# A nanobody against a stress responsive A/B barrel protein

The starting design was a 122-residue nanobody that sat across a helical surface and a neighbouring strand of its target, the stress responsive A/B barrel domain-containing protein. All structures and changes in binding here came from computation, not experiment.

Target: MITHIVLFRLKDRSPENIERTAEVLRSMEGKIDELLSLEIGVDVLRSGRSYDIALTAKFDSLEALGAYQVHPVHQEIVRYMSEAGEASVSVDYETN

Starting nanobody: QVQLQESGGGLVQPGGSLRLSCAASGFTFSAAVMYWVRQAPGEGREWVSVINPSGKYTYYADSVKGRFTIARDNVKNTLYLLMDSLKSDDTAVYYCAANAPEPGGLIERLHWGQGTQVTVSS

Folding the sequences together gives this model.
Amino acid sequence: MITHIVLFRLKDRSPENIERTAEVLRSMEGKIDELLSLEIGVDVLRSGRSYDIALTAKFDSLEALGAYQVHPVHQEIVRYMSEAGEASVSVDYETN
Amino acid sequence: QVQLQESGGGLVQPGGSLRLSCAASGFTFSAAVMYWVRQAPGEGREWVSVINPSGKYTYYADSVKGRFTIARDNVKNTLYLLMDSLKSDDTAVYYCAANAPEPGGLIERLHWGQGTQVTVSS
């Protein structure tokens, strides 16, 4: 099993834009067969090193992650985040 | 600086074939999702095909399935679009695009080439 985690920092960090962006990310739910689970969290700590939104997704394999990367629903998210994001970091790890 | 340079466009008869290339530099090509996007005069952009970093997974718009093949060469940092059975409806400017960070940047962004014209006419 692969866990895919992305932390996003937005250009516009207003609460309204953070929630709007979180809803865009949540719109993938149920639309991508390879995406086994999706959790979108909005940061509540707001420390100096905090990002704004966390995405946690799970896939059966790296192959399923590859299919997700090219899925047209995910591509709409890529286009949105290309404009909305200031920074992102990610990790992908395997659980056996 | 991210650079994408398309080539291989031209005039071709219906039923003909073309191979587009896109030379990439200024980012880690083997780590990027790559795209072909086309735009006909007076129309919006159509996302024709996408290929994941390893090249193992691809997607095609319904309008081109079975006729177009996306491929990548991660040694030469080059993206390809093999176009067969071309139709007049395929006439467009074809753009290469990459989802990659700018050098020294912290966010992946879409980067675009200048485009190459494909014209299919009898």

Residues are numbered sequentially along each chain, not by an antibody scheme. From CDR2, V50, Y57 and Y59 gathered around target V70, while K56 formed a salt bridge with target E63. Y35 in CDR1 hydrogen-bonded to target Q75, and framework W47 leaned on target R79. CDR3 covered the rest: L106 and I107 lay along the target's E86–S88 strand, R109 bonded to the backbone just before it, and N99 and L110 met the adjoining helix.

## V33D/I51A

The first design changed V33 in CDR1 and I51 in CDR2, which only grazed target Q69 and V70, respectively. The pair was predicted to be damaging, and the starting design remained the current lead. No reliable pose emerged. Burying a charge or removing bulk from the nanobody's core could each have been responsible.

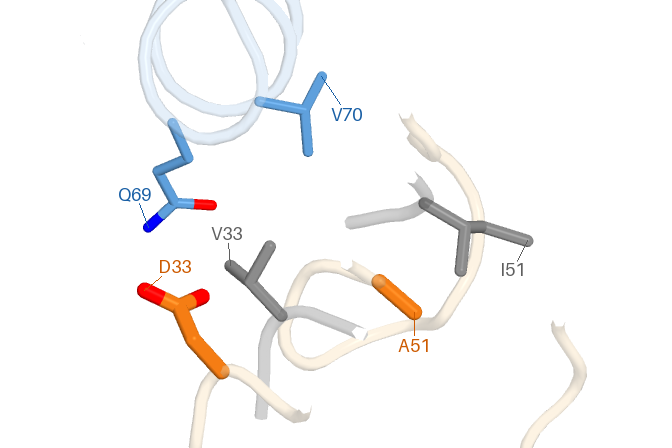
V33D/I51A near target Q69 and V70, with old side chains in gray, new ones in orange and target residues in blue. Only one of the repeated predictions is pictured each time, with dashes for its possible hydrogen bonds; the text counts only contacts that most of the models share.

## Y57W

Binder Y57 rested on target E63, G66, A67 and V70 and hydrogen-bonded to the E63 backbone. Tryptophan was predicted to be tolerated, with no real gain, and was not kept. It preserved most of those contacts and added a hydrogen bond to E63, so one large aromatic apparently served about as well as another.

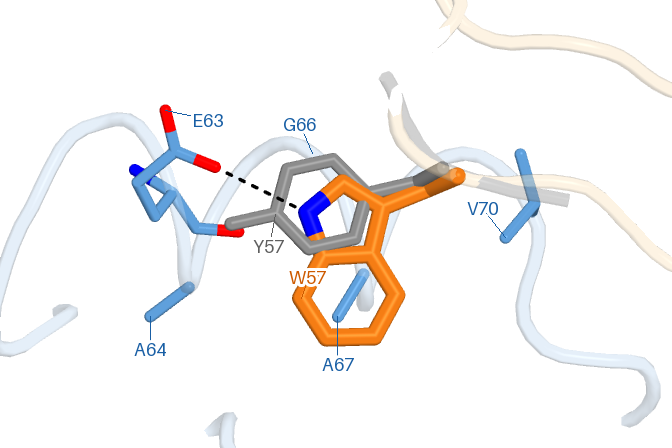
Y57W beside target E63, G66, A67 and V70.

## P101L

P101, in CDR3, had no lasting contact with the target. Leucine here was expected to enhance affinity greatly, and this design became the current lead. L101 had no lasting contact either, so the contacts did not explain the gain. Proline restricts the backbone, and replacing it may have let the loop settle into a better shape.

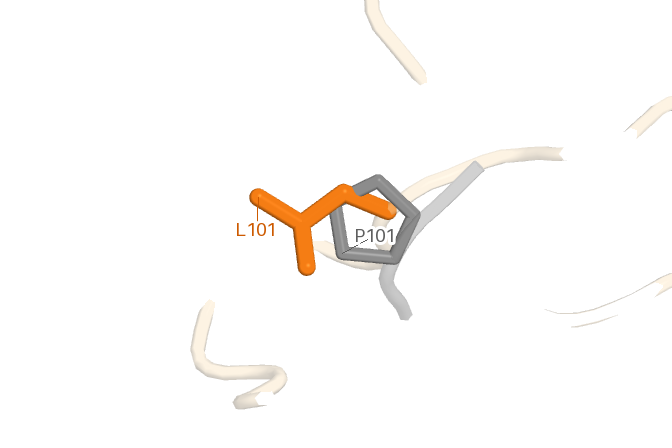
P101L, with no target residue near enough to be drawn.

## V50Y

In the current lead, V50 of CDR2 sat against target V70 and Q75. Its tyrosine variant was far inferior by the score and was dropped. The complex could not be modelled with confidence, plausibly because a large ring did not fit where valine had.

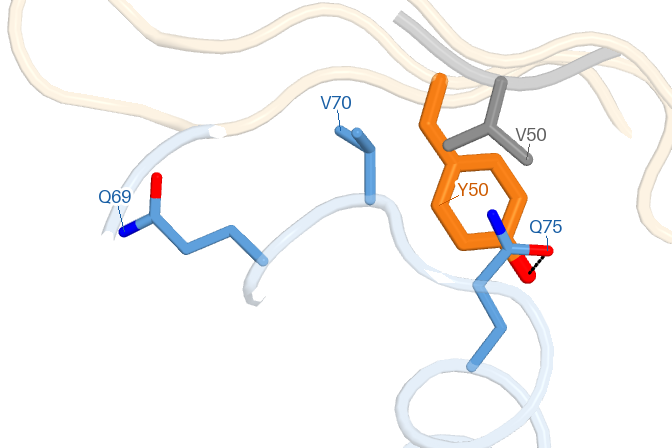
V50Y with target Q69, V70 and Q75.

## N52S/P53I

These CDR2 neighbours both faced target Q69, N52 pressing against it and P53 just reaching it. Together the substitutions were predicted to be advantageous, and both joined L101 in the current lead. S52 lightly touched target G66, Q69 and V70, while I53 skimmed Q69. The smaller serine may have eased the fit against the helix, although neither change was tested alone.

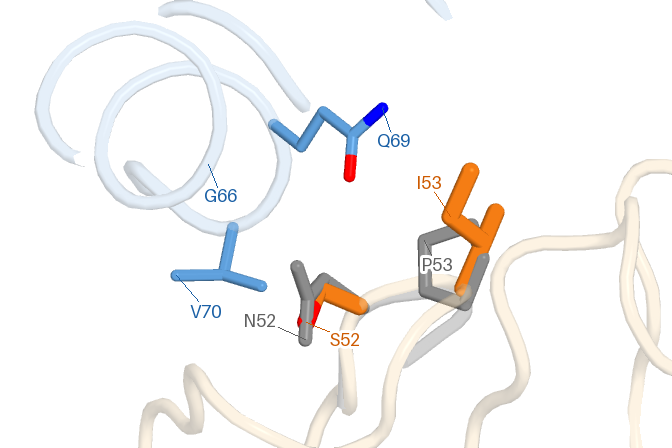
N52S/P53I facing target G66, Q69 and V70.

## Y35F/V50I/R109N

This design altered all three CDRs. Y35 touched target Q75, V50 touched target V70 and Q75, and R109 hydrogen-bonded to the backbone of target S82 and G85, close to the similarly charged K11. The combination was expected to reduce affinity sharply and was discarded. It gave no trustworthy pose. Asparagine removed the like charge but may have been too short for arginine's bonds, and the other substitutions could also have contributed.

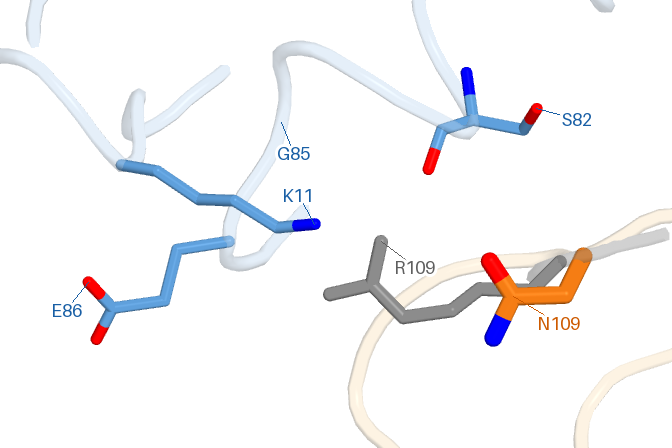
R109N near target K11, S82, G85 and E86.

## I51L/L106K/R109W

Binder I51 brushed target V70, L106 lay on target A87 and paired its backbone with S88, and R109 held the target backbone at S82 and G85. Replacing all three was predicted to be severely damaging, so the current lead stood.

In the altered pose, L51 still brushed V70 and W109 lay against target F8, V78, M81, S82 and S88. However, K106 had no stable contact, and binder I107 lost target G85 and E86. New packing elsewhere apparently could not repay a loosened hold on the strand.

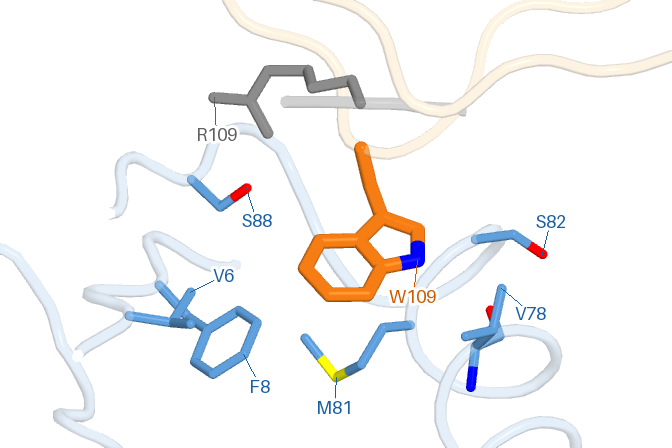
R109W among target F8, V78, M81, S82 and S88, with the old binder laid onto the new pose.

## V33I/S52F/E108Y

Binder V33 now rested on target Q69, S52 lay just within reach of target G66, Q69 and V70, and E108 in CDR3 grazed target S82. By the score, enlarging all three was greatly inferior, and the design was set aside. Its placement was uncertain. One possible cause was phenylalanine crowding the helix where serine had fitted.

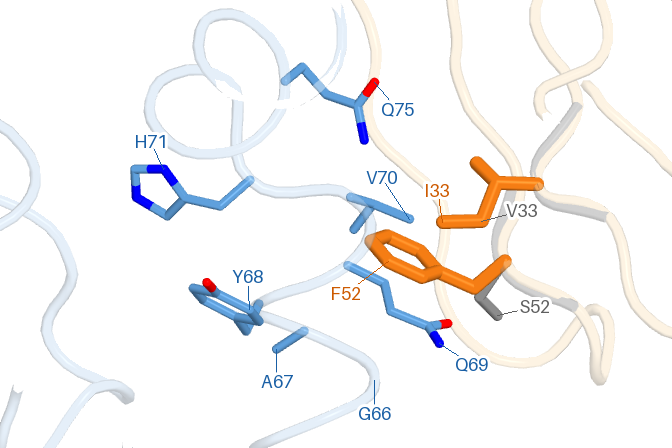
S52F and V33I beside target G66, Q69, V70 and Q75, with the variant laid onto the earlier pose.

## V33T/S52K/Y59R

V33 and S52, both beside target Q69, were changed again, along with Y59 of CDR2, which covered target V70 and P72. A large reduction in affinity was expected, and nothing was carried forward. With no dependable pose, the reason remained a guess: long, positive side chains probably suited this uncharged patch poorly.

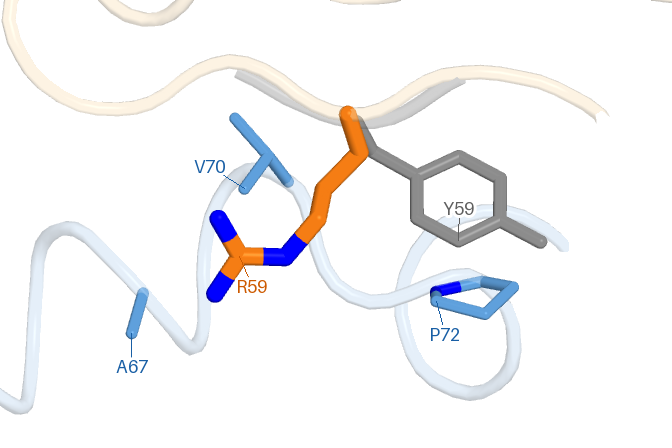
Y59R near target A67, V70 and P72, with the variant laid onto the earlier pose.

## I53P/I107F

Binder I53 made only glancing contact with target Q69, whereas I107 nestled along target G85 through S88. This pair was predicted to be strongly damaging, leaving the current lead in place. P53 still just reached Q69, but F107 had left G85 and E86 and touched target Y51, A87, S88 and V89. That shift suggested the ring had displaced CDR3 along the strand.

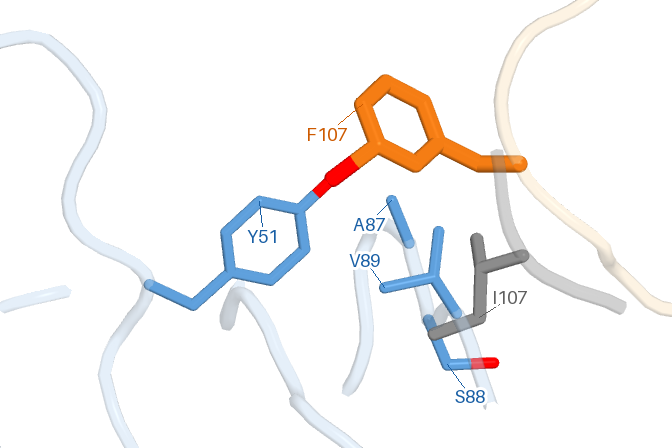
I107F with target Y51, A87, S88 and V89, with the old binder laid onto the new pose.

## I53P/Y57S/E108P

Here I53P came with different partners. Binder I53 skimmed target Q69, Y57 spread over target E63, G66, A67 and V70, and E108 brushed target S82. The design was superior by the score and became the current lead, retaining S52 and L101.

P53 now sat against Q69, and S57 touched G66 and V70 while hydrogen-bonding to the A67 backbone. P108 grazed target S88, and binder L110 gained target V78. Glycine and alanine leave a helix backbone accessible, which may suit a short hydroxyl side chain, but this design alone could not apportion the credit.

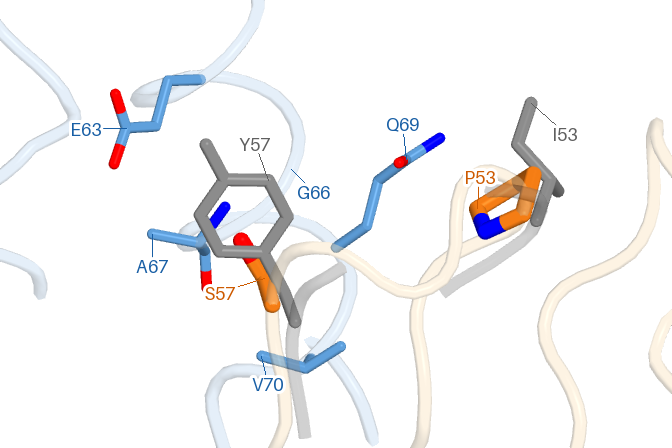
Y57S and I53P against target E63, G66, A67, Q69 and V70.

## S57I/I107F

Binder S57 had its bond to the backbone of target A67, and I107 still lined target G85 through S88. Substituting both was expected to reduce affinity, and neither change was adopted. I57 touched target E63, G66 and A67 without that bond. F107 kept the strand contacts this time and added target F8 and M81. The missing hydroxyl, the bulkier ring or both may have outweighed the extra packing.

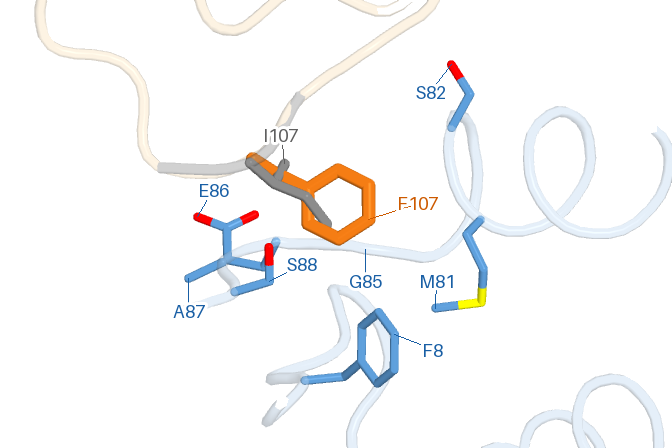
I107F among target F8, M81 and G85 through S88.

## N99E/L106S

Within CDR3, N99 leaned on target V78, while L106 covered target A87 and shared a backbone hydrogen bond with S88. The double substitution came out inferior by the score and was not retained. All those contacts survived, so the cost may have been chemical: a charge beside hydrophobic valine, or less nonpolar surface over alanine.

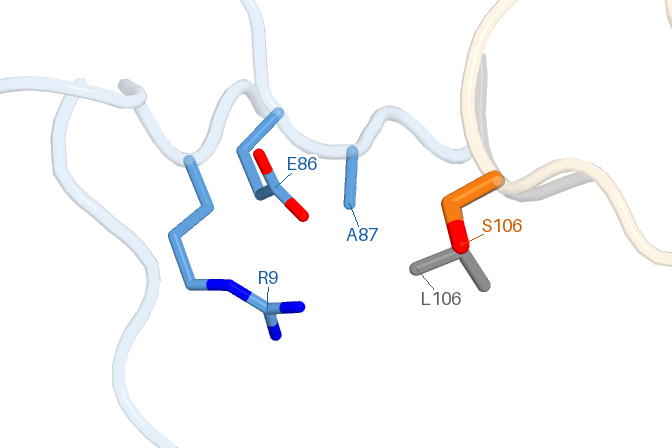
L106S near target R9, E86 and A87.

## S57H/L101P/P108E

This design put histidine in place of S57, which was bonded to target A67. It also restored the starting residues at L101, which had no persistent contact, and P108, which grazed target S88. The set was predicted to be highly damaging, and the current lead stayed.

H57 bonded to the backbone of target E63 instead. Binder E108 took over the backbone pairing with S88 from L106, which also lost target A87, and binder N99 lost target V78. This rearrangement fitted the earlier inference that proline at 101 disfavoured a useful loop shape, though it was not the only change.

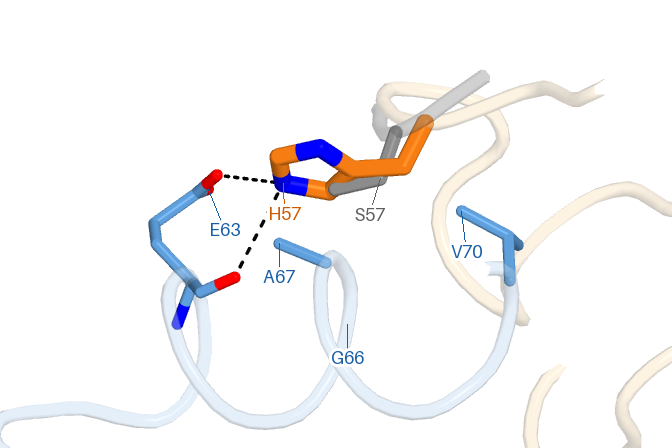
S57H beside target E63, G66, A67 and V70.

## I51Y/S57T/R109Y

Binder I51 scarcely reached target V70, while S57 and R109 both bonded to the target backbone, at A67 and at S82 and G85, respectively. The design was far inferior by the score and went no further. No convincing pose was found. Losing arginine's bonds or forcing a ring into binder position 51 were both plausible causes.

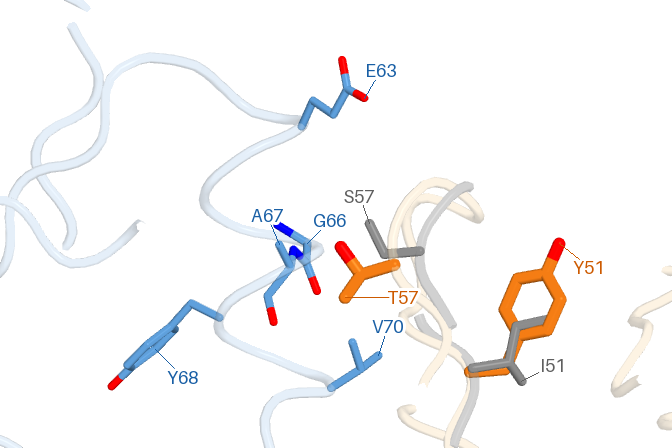
S57T and I51Y near target E63, G66, A67, Y68 and V70, with the variant laid onto the earlier pose.

## V50I/I107V

Binder V50, against target V70 and Q75, gained one carbon, and I107, along target G85 through S88, lost one. These substitutions were expected to reduce affinity substantially and were rejected. I50 kept the same partners, but V107 no longer reached G85 or S88. Crowding at the first site or underfilling at the second could explain why such conservative changes mattered so much.

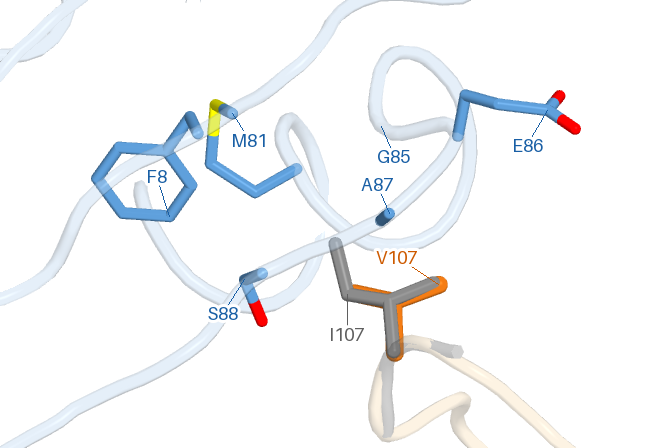
I107V with target F8, M81 and G85 through S88.

## L106V

Binder L106, lying over target A87 and backbone-bonded to S88, was now changed alone. Valine was predicted to be damaging, so leucine stayed. Both contacts persisted and offered no direct explanation. As with serine, the shorter side chain may have covered the strand less fully.

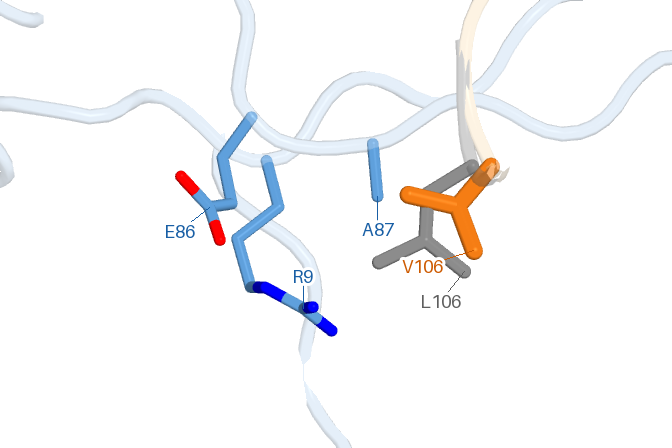
L106V beside target R9, E86 and A87.

## S57Y

Binder S57, touching target G66 and V70 and bonded to the A67 backbone, was returned to tyrosine. By the score, the reversal was inferior, and serine was kept. Y57 regained target E63 but lacked the A67 bond, and binder V33 lost target Q69. This single substitution showed that serine was preferred in this background, probably for its hydrogen bond and a closer approach to the helix.

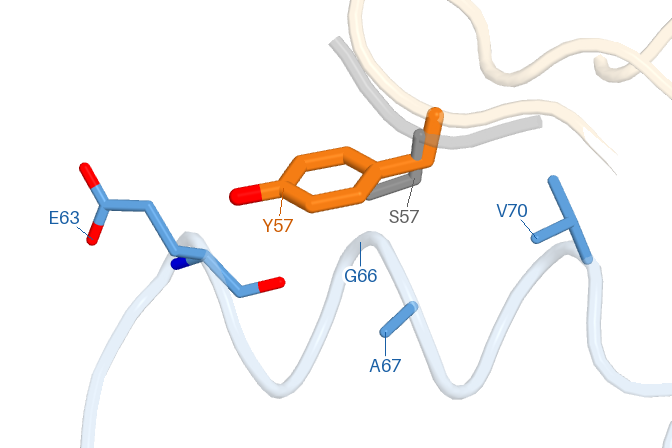
S57Y against target E63, G66, A67 and V70.

## N52S/Y57S/P101L/E108P

The best design overall was the one produced by I53P/Y57S/E108P. With position 53 back at proline, it differed from the start by N52S/Y57S/P101L/E108P. It was far superior to the start by the score, and its interface was predicted with confidence.

Final nanobody: QVQLQESGGGLVQPGGSLRLSCAASGFTFSAAVMYWVRQAPGEGREWVSVISPSGKSTYYADSVKGRFTIARDNVKNTLYLLMDSLKSDDTAVYYCAANALEPGGLIPRLHWGQGTQVTVSS

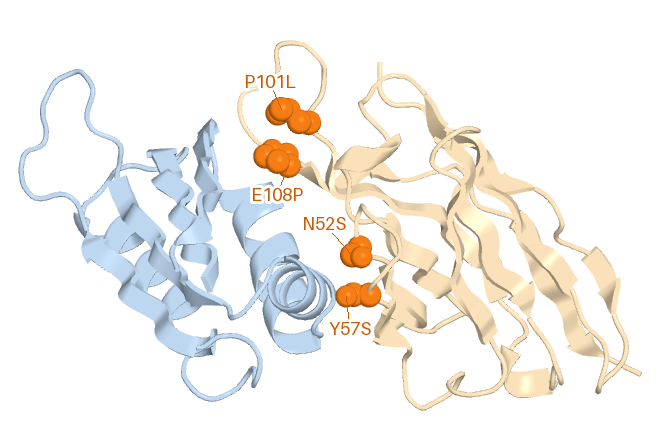
The whole final complex, with the target in pale blue, the binder in pale orange and side chains that differ from the start as orange spheres.

So what did this target want from a binder? Around target V70, the predictions favored compact side chains: valine at binder position 50, a backbone-bonding serine at 57 and, less certainly, serine at 52. Binder V33, P53 and Y59 completed that patch, while W47, N99 and L110 covered target V78, R79 and S82.

At the strand, they favored leucine at binder position 106, with its backbone paired to target S88, and isoleucine at 107. Arginine at 109 bonded to the target backbone despite nearby K11. Every design that replaced I107 or R109 fared worse, though always with other substitutions present. Leucine rather than proline at 101 gave the largest predicted gain without any lasting contact of its own.

The predictions argued against a ring at binder position 50, shorter side chains at 106 and combinations that pulled CDR3 off the strand. More tentatively, they disfavored bulk at 52 and new charges facing the helical surface.